User: The target is hemerythrin from Betaproteobacteria.

Target sequence: MIFMPWSRDLSLGLPAIDAQHHWLVDTLNALHTELATHEPDRALIGQVLEGLMDYTVNHFVAEEVLFERYRYPHAQAHKALHDQFTRRVMHMLTDHEAGRSQGGEVVSLLKEWLIQHIMGADKAYAPFLSAAEETERLIALARRQRLRSPRVVVPLLSRAARKRRARQAERT

Starting minibinder: MEEYYKKLEKMLKMFEEDPEEFEKELEKEKNPKLRFLFLLLVREYLTSGDREKAIEKVMEWMEIMEEKKERKKKQ

Modelled complex:
């Protein structure tokens, strides 16, 4: 059973944002899988947490720039929710660097936060931003503001996923 | 403190002038906390458009991280 399966219920109807949410879901699944193994690869976990932090900030930038540009009334409250999540991932990374174990409980909290955030706060902004003409403009704007930063994260995550597959093949 | 401010200012100027060079420098940075602070710097700059405010906000994030280290040492 997949820890956090993607479903259409998570879609906002904004393709660029939905792709970023999908990436976050995949990253949490990878983190959960590694933490559940008998001897978790701590270097891989660290790389995944760093990638999660990088991508989360870039994803939040994508949303927050749109909120400011189009004057979304609840932008400040939404950014505060983003800060709460960012602090949580920062604490996980700090604990990991200090040698402390990450339990599956922590990843479950991140999953629940992400589901509640998408289904609540993100769904709330979707109608505001979803007019067809504004959607096309928002997608083009978001691409100009974020594509360079997400490129840094995507190669790192791809390398980590390839290393994990190689190590699992050696074990079997 | 003033050393970090100057480094953040240099990185933000690099992002403004050549985002690809910024990305390369970000990948070279081995300290994950510094990489994180540079990403937060871009986040704050893109949402405010104000270099000085963005740097000051990132300095606040750095103080929060240092305060938590101090509490753990005292325990």
């Amino acid at each position: 059973m997949i820890f956090m399966p993607w479903s259409r219920d998570l879609s906002l109807g904004l393709p660029a944002i939905d792709a970023q949410h999908h990436w976050l879901v995949d990253t949490l699944n990878a983190l959960h899988t590694e933490l559940a193994t008998h001897e978790p690869d701590r270097a891989l976990i660290g790389q995944v947490l760093e990638g999660l932090m990088d991508y989360t900030v870039n994803h939040f930038v994508a949303e927050e720039v749109l909120f400011e540009r189009y004057r979304y009334p609840h932008a400040q409250a939404h950014k505060a929710l983003h800060d709460q999540f960012t602090r949580r991932v920062m604490h996980m990374l700090t604990d990991h660097e200090a040698g402390r174990s990450q339990g599956g409980e922590v990843v479950s909290l991140l999953k629940e936060w992400l589901i509640q955030h998408i289904m609540g706060a993100d769904k709330a902004y979707a109608p505001f931003l979803s007019a067809a003409e504004e959607t096309e403009r928002l997608i083009a704007l978001a691409r100009r503001q974020r594509l360079r930063s997400p490129r840094v994260v995507v190669p790192l995550l791809s390398r980590a996923a390839r290393k994990r597959r190689a190590r699992q093949a050696e074990r079997t | 403190m003033e050393e970090y401010y100057k480094k953040l200012e240099k990185m933000l100027k690099m992002f403004e002038e050549d985002p690809e060079e910024f990305e390369k420098e970000l990948e070279k940075e081995k300290n994950p906390k510094l990489r994180f602070l540079f990403l937060l710097l871009v986040r704050e700059y893109l949402t405010s458009g104000d270099r000085e405010k963005a740097i000051e906000k990132v300095m606040e994030w750095m103080e929060i991280m240092e305060e938590k280290k101090e509490r753990k040492k005292k325990q």

All structures and binding effects here are computed, not measured.

The first trial makes P19V and K68M in the binder, where neither original residue has steady contact with the target. Would the variant bind more weakly or more strongly?

Advisor: More strongly, by prediction, so both substitutions are kept. V19 makes no steady contact either, but M68, on binder helix 4, lies against target M90 and H91. Its uncharged, flexible side chain plausibly extends the hydrophobic interface, though the substitutions are not tested separately.

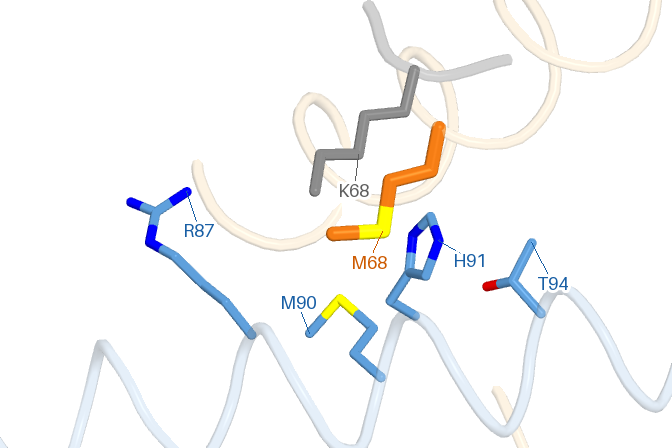
K68M near target M90 and H91, with the old side chain gray, the new one orange and target residues blue. Throughout, dashed lines are the polar contacts of just the one model drawn; the discussion ignores those that don't recur across predictions.

User: Next come F36Q and E44Y on binder helix 3. F36 rests on target M53, V57, T86 and M90, while E44 forms a salt bridge with target K79. Would these make binding worse or better?

Advisor: Far worse in the prediction, and both are dropped. No reliable bound arrangement emerges. Putting a polar amide on a greasy patch could be responsible, as could losing the salt bridge.

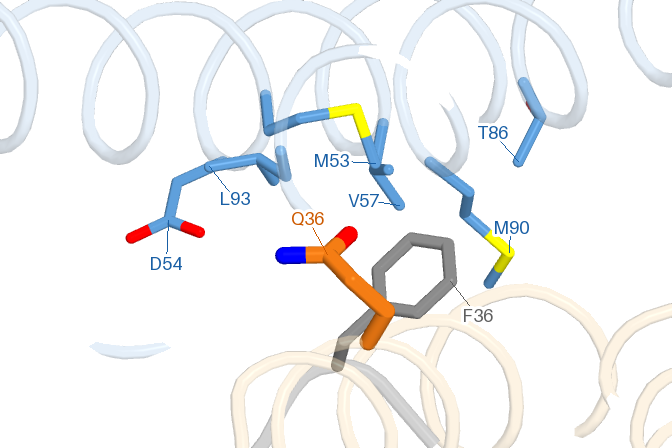
F36Q beside target M53, V57, T86 and M90.

User: Binder R43 touches target V57, V61 and K79 and forms salt bridges with E64 and D83. Binder K72 lies against target R100. How does a variant with R43Y and K72E compare with the best design so far?

Advisor: It is predicted to bind much more weakly, with no dependable placement, so neither stays. Tyrosine cannot replace arginine's positive charge between the target's acidic residues, which may outweigh any benefit of an acid near R100.

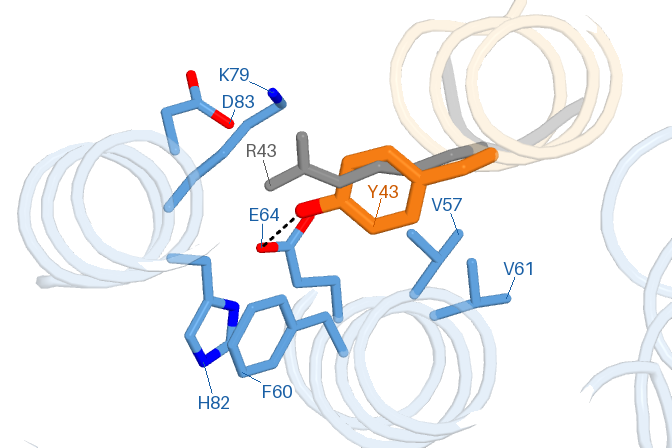
R43Y among target V61, E64, K79 and D83.

User: How do E23V and W61R change affinity? Binder E23 has no steady contact, while W61, on helix 4, covers target D83, T86, R87 and M90.

Advisor: They probably lower it sharply, and are discarded. The modelled complex is too uncertain to read contacts from. I suspect W61R, which removes a broad aromatic surface and brings positive charge toward target R87, but it is not isolated.

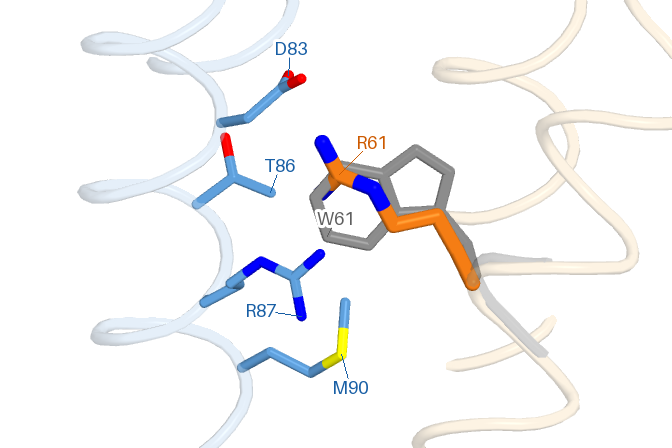
W61R laid onto the earlier design's pose, near target D83, T86, R87 and M90.

User: Take R43E with K72H, again replacing the binder's partner for target E64 and D83 and its contact with R100. Weaker or stronger?

Advisor: Much weaker, most likely, and neither is retained. Again there is no trustworthy pose. Glutamate at 43 would face acids that arginine attracts, so repulsion is a reasonable explanation. The histidine's effect cannot be separated out.

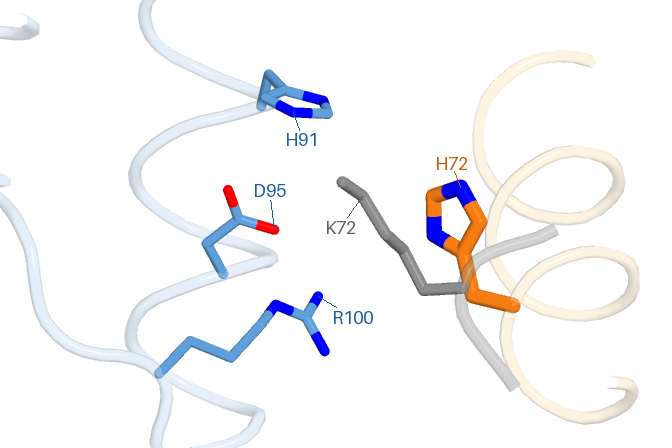
K72H laid onto the earlier design's pose, near target H91, D95 and R100.

User: Would E27K and F36N make the binder worse or better? Its E27 has no steady target contact, and F36 sits on the patch around target M53 and M90.

Advisor: Far worse, as modelled, so the best design so far stands. The binder finds no convincing position. Asparagine, like glutamine, is polar, and the two trials together suggest this patch needs a hydrophobic partner.

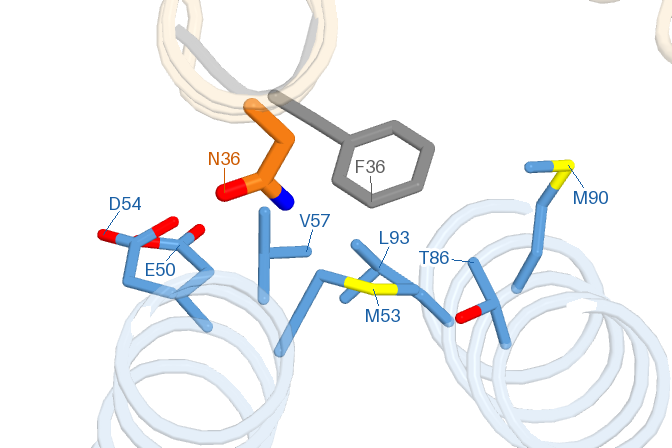
F36N laid onto the earlier design's pose, facing target M53, V57, M90 and L93.

User: At the start of binder helix 3, P32 touches target E50 and K33 has no steady contact. How does the variant with P32L and K33S bind?

Advisor: More tightly, according to the prediction, and both carry forward. L32 keeps the E50 contact, reaches target L93 and makes a backbone hydrogen bond to target E97. S33 bonds to E97 through both backbone and side chain. Binder F36 also gains L93, K69 meets target T94, and L40 shifts from target V57 to T86.

Proline lacks a backbone NH, so replacing it plausibly lets the helix end engage the glutamate, with serine's hydroxyl assisting.

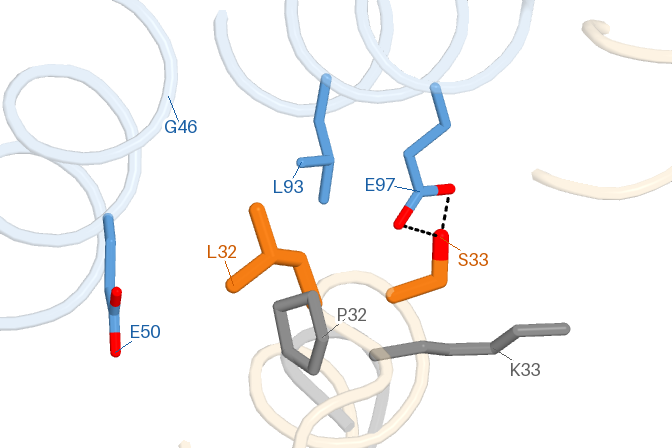
P32L and K33S near target E50, L93 and E97.

User: What do E23L and F36M do to affinity? Binder E23 only grazes target P155, and F36 now contacts target M53, V57, T86, V89, M90 and L93.

Advisor: They probably lower it, and are set aside. L23 meets target V154, while M36 keeps most of the patch but loses L93. That loss, or methionine's greater flexibility, may matter, though the substitution at 23 could also contribute.

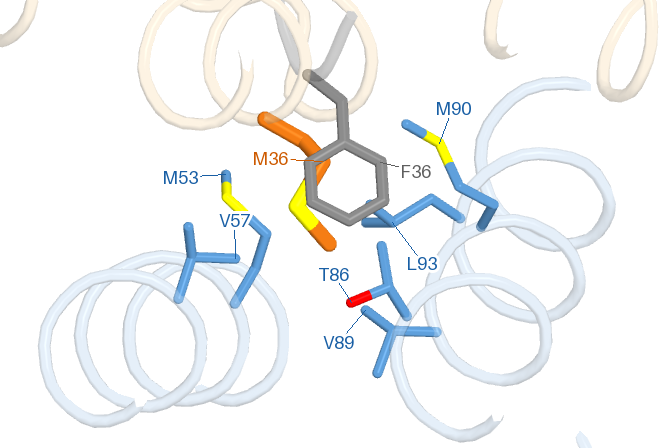
F36M against target M53, V57, M90 and L93.

User: Now R35K and F36L. Binder R35 forms salt bridges with target E50 and D54, next to F36 on the hydrophobic patch. Weaker or stronger than the best design so far?

Advisor: Stronger, most likely, and both are adopted. K35 keeps the E50 salt bridge and lies along target M53, although it gives up D54 and sits near the positive target R148. L36 touches M53, M90 and L93, and binder L40 regains target V57.

Leucine covers less than phenylalanine, so the gain may reflect a better fit for the helix as a whole. Neither substitution can be credited alone.

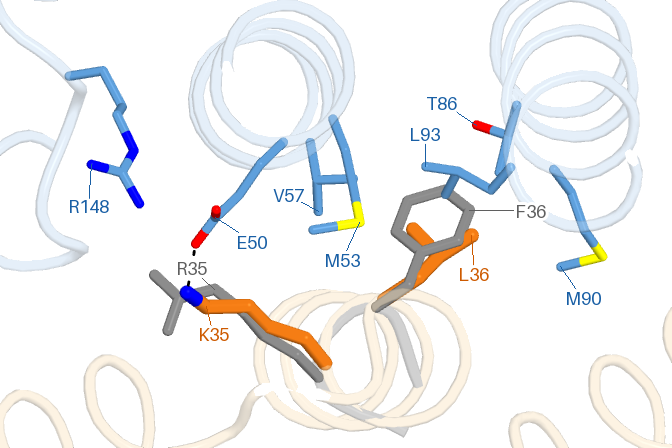
F36L and R35K near target E50, M53, M90 and L93.

User: Binder E44 pairs with target K79, and binder K69 touches target T94. Would E44M and K69H make binding worse or better?

Advisor: Far worse, by prediction, so both are rejected. M44 merely brushes target D83, and H69 has no steady partner. Binder K35, L40 and R43 also lose contact with target M53, V57 and K79, respectively. The salt bridge may help seat helix 3, though losing T94 could count too.

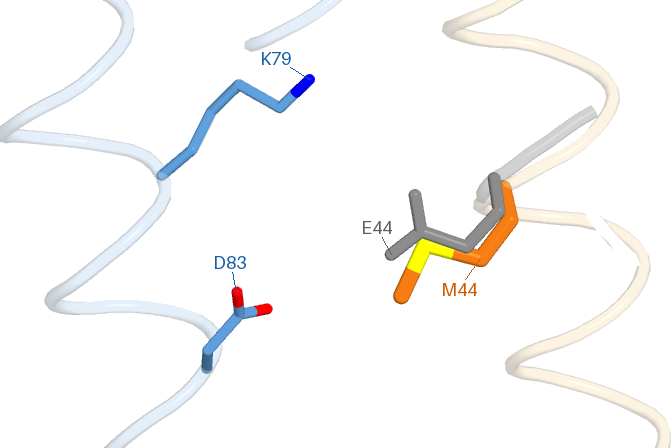
E44M near target K79 and D83.

User: How does a variant with E23I and R43Q bind? Binder E23 now skims target Q145, and R43 still bridges target E64 and D83.

Advisor: It is expected to bind far more weakly, with no credible docked arrangement, and is dropped. Glutamine can form hydrogen bonds but carries no charge. Alongside the tyrosine and glutamate variants, this points to a need for positive charge at 43, although each includes another substitution.

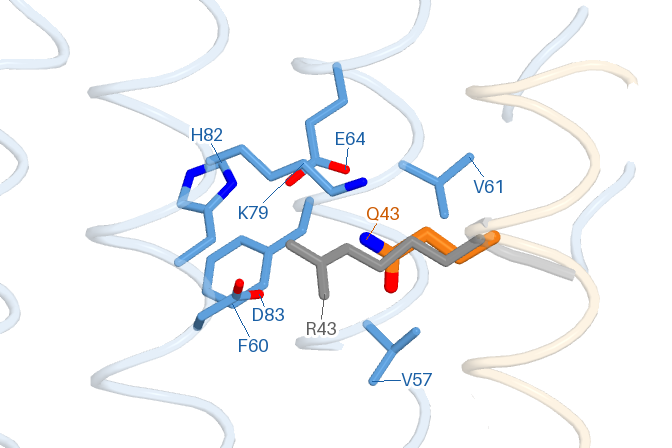
R43Q laid onto the earlier design's pose, near target E64, K79 and D83.

User: Binder L36 contacts target M53, M90 and L93, and binder L39 contacts target M53, D54 and V57. How do L36K and L39M affect affinity?

Advisor: They probably reduce it greatly, and neither is kept. K36 loses M90 and M39 loses M53. Binder L40 picks up both, and R43 gains a hydrogen bond to target T86, but L32 leaves L93 and the backbone bonds from L32 and S33 to target E97 disappear. A charge on the hydrophobic patch plausibly unseats this end of the helix.

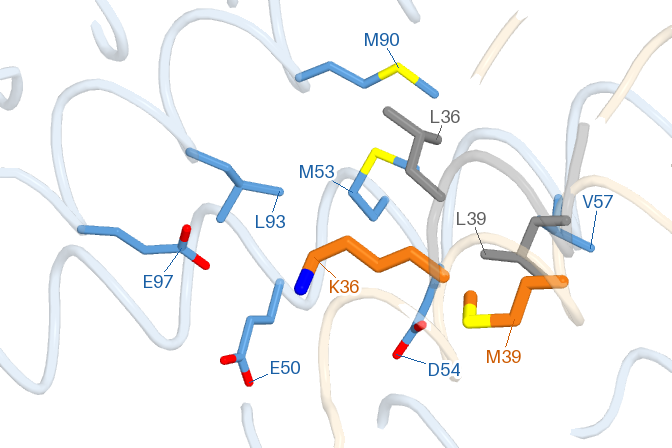
L36K and L39M near target M53, V57, M90 and L93.

User: Consider E23D and K35D. Binder E23 has only its light contact with target Q145, while K35 lies on target M53 and forms a salt bridge with E50. Weaker or stronger?

Advisor: Much weaker, most likely, so the best design so far is unchanged. Neither aspartate holds a steady contact. The binder shifts, losing L32's contact with target L93 and the backbone bonds to E97. Repulsion between D35 and target E50 and D54 is a likely contributor.

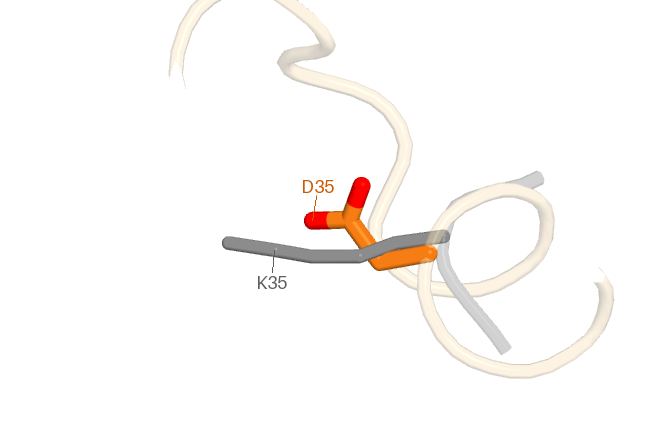
K35D, with the old binder laid onto the new pose and no target residue close enough to draw.

User: Would K6R and N31S make things worse or better? Binder K6, on helix 1, has no steady contact, and N31, in the loop before helix 3, just brushes target E97.

Advisor: Neither; predicted binding is about the same, and they are not carried forward. R6 finds no steady partner and S31 only grazes E97, consistent with an interface that hardly changes.

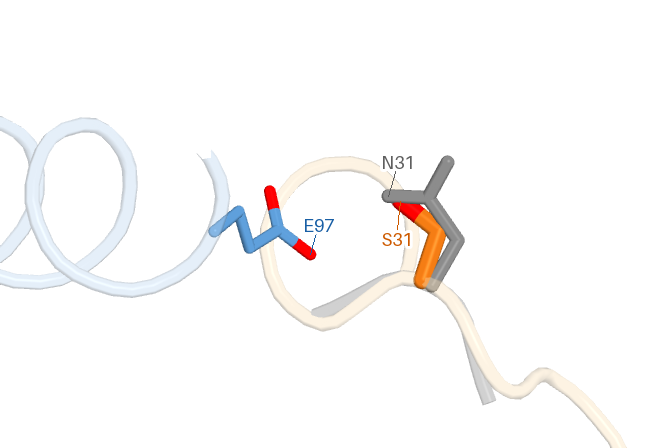
N31S beside target E97.

User: What about N31S with K72A? Binder N31 still brushes target E97. K72 now touches target H91 and R100, with a hydrogen bond to H91 and a salt bridge to D95. How does this variant bind?

Advisor: It is predicted to bind more tightly, and both substitutions stay. S31 now hydrogen bonds to E97, while A72 only skims target T94, D95, A98 and R100. Binder L32 gains target G46, M68 gains T94, and Q75 makes a backbone hydrogen bond to R100.

Since N31S makes little difference alongside K6R, alanine probably matters here, perhaps together with serine. Removing a long, positive side chain near R100 may let helix 4 settle closer, despite the lost bonds.

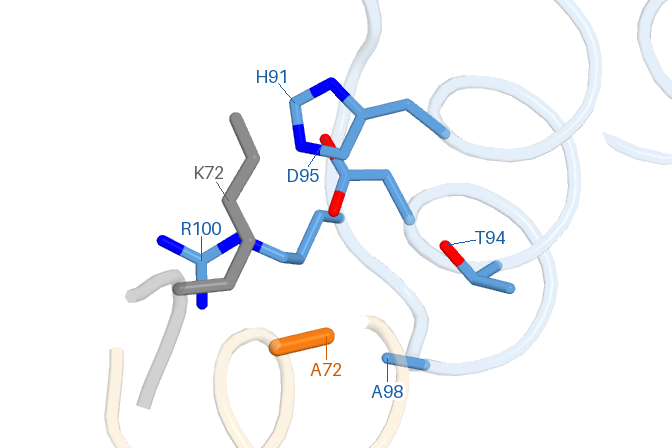
K72A near target H91, T94, D95 and R100.

User: Binder L32 touches target G46, E50 and L93 and bonds to E97, while L36 touches target M53, M90 and L93. How do L32F and L36V change affinity?

Advisor: They probably lower it, and are not kept. F32 gains M53 but loses G46 and its E97 bond, and V36 reaches only M53. The binder shifts, and S31 and S33 also release E97. Phenylalanine may be too bulky here, valine too short, or both.

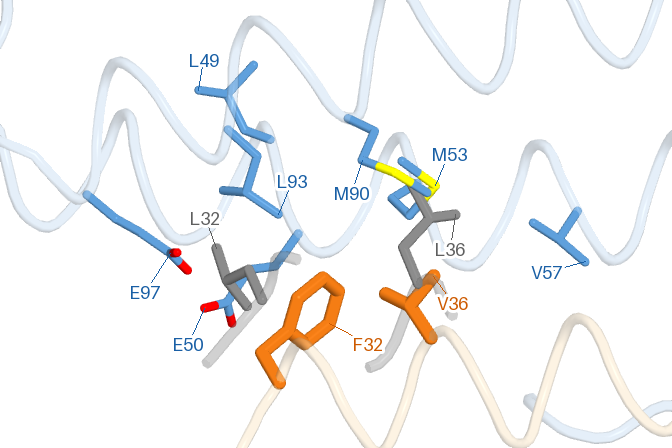
L32F and L36V near target E50, M53, L93 and E97.

User: Which design is best overall, and what does this target want?

Advisor: The best carries P19V, N31S, P32L, K33S, R35K, F36L, K68M and K72A. It is predicted to bind far better than the starting design, with a confidently modelled interface.

Final sequence: MEEYYKKLEKMLKMFEEDVEEFEKELEKEKSLSLKLLFLLLVREYLTSGDREKAIEKVMEWMEIMEEMKERAKKQ

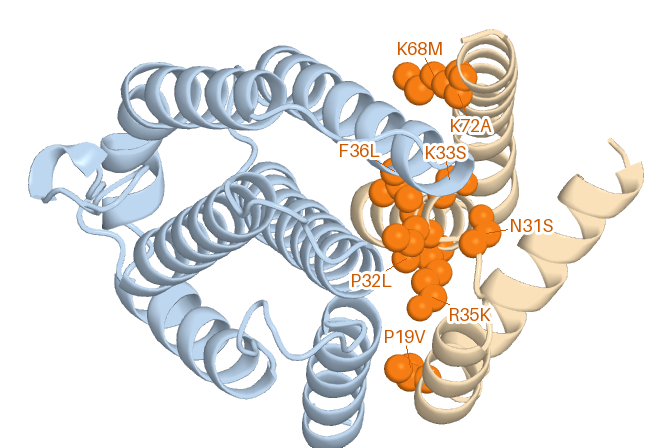
The whole final complex, target pale blue and binder pale orange, with side chains that differ from the start as orange spheres.

The predictions favor a hydrophobic center flanked by matched polar contacts, though paired substitutions leave individual contributions uncertain. Binder L32, L36 and L39 cover target M53, V57, M90 and L93, while W61, M65 and M68 gather around target M90.

At one end of helix 3, they favor serines at 31 and 33 and a free backbone NH at 32 for target E97, plus lysine at 35 for target E50. At the other, they favor R43 for target E64 and D83, and E44 for target K79. A small residue suits binder position 72.

They argue against polar or charged residues at 36, an acid at 35, bulk at 32 combined with a short side chain at 36, and replacing R43, E44 or W61.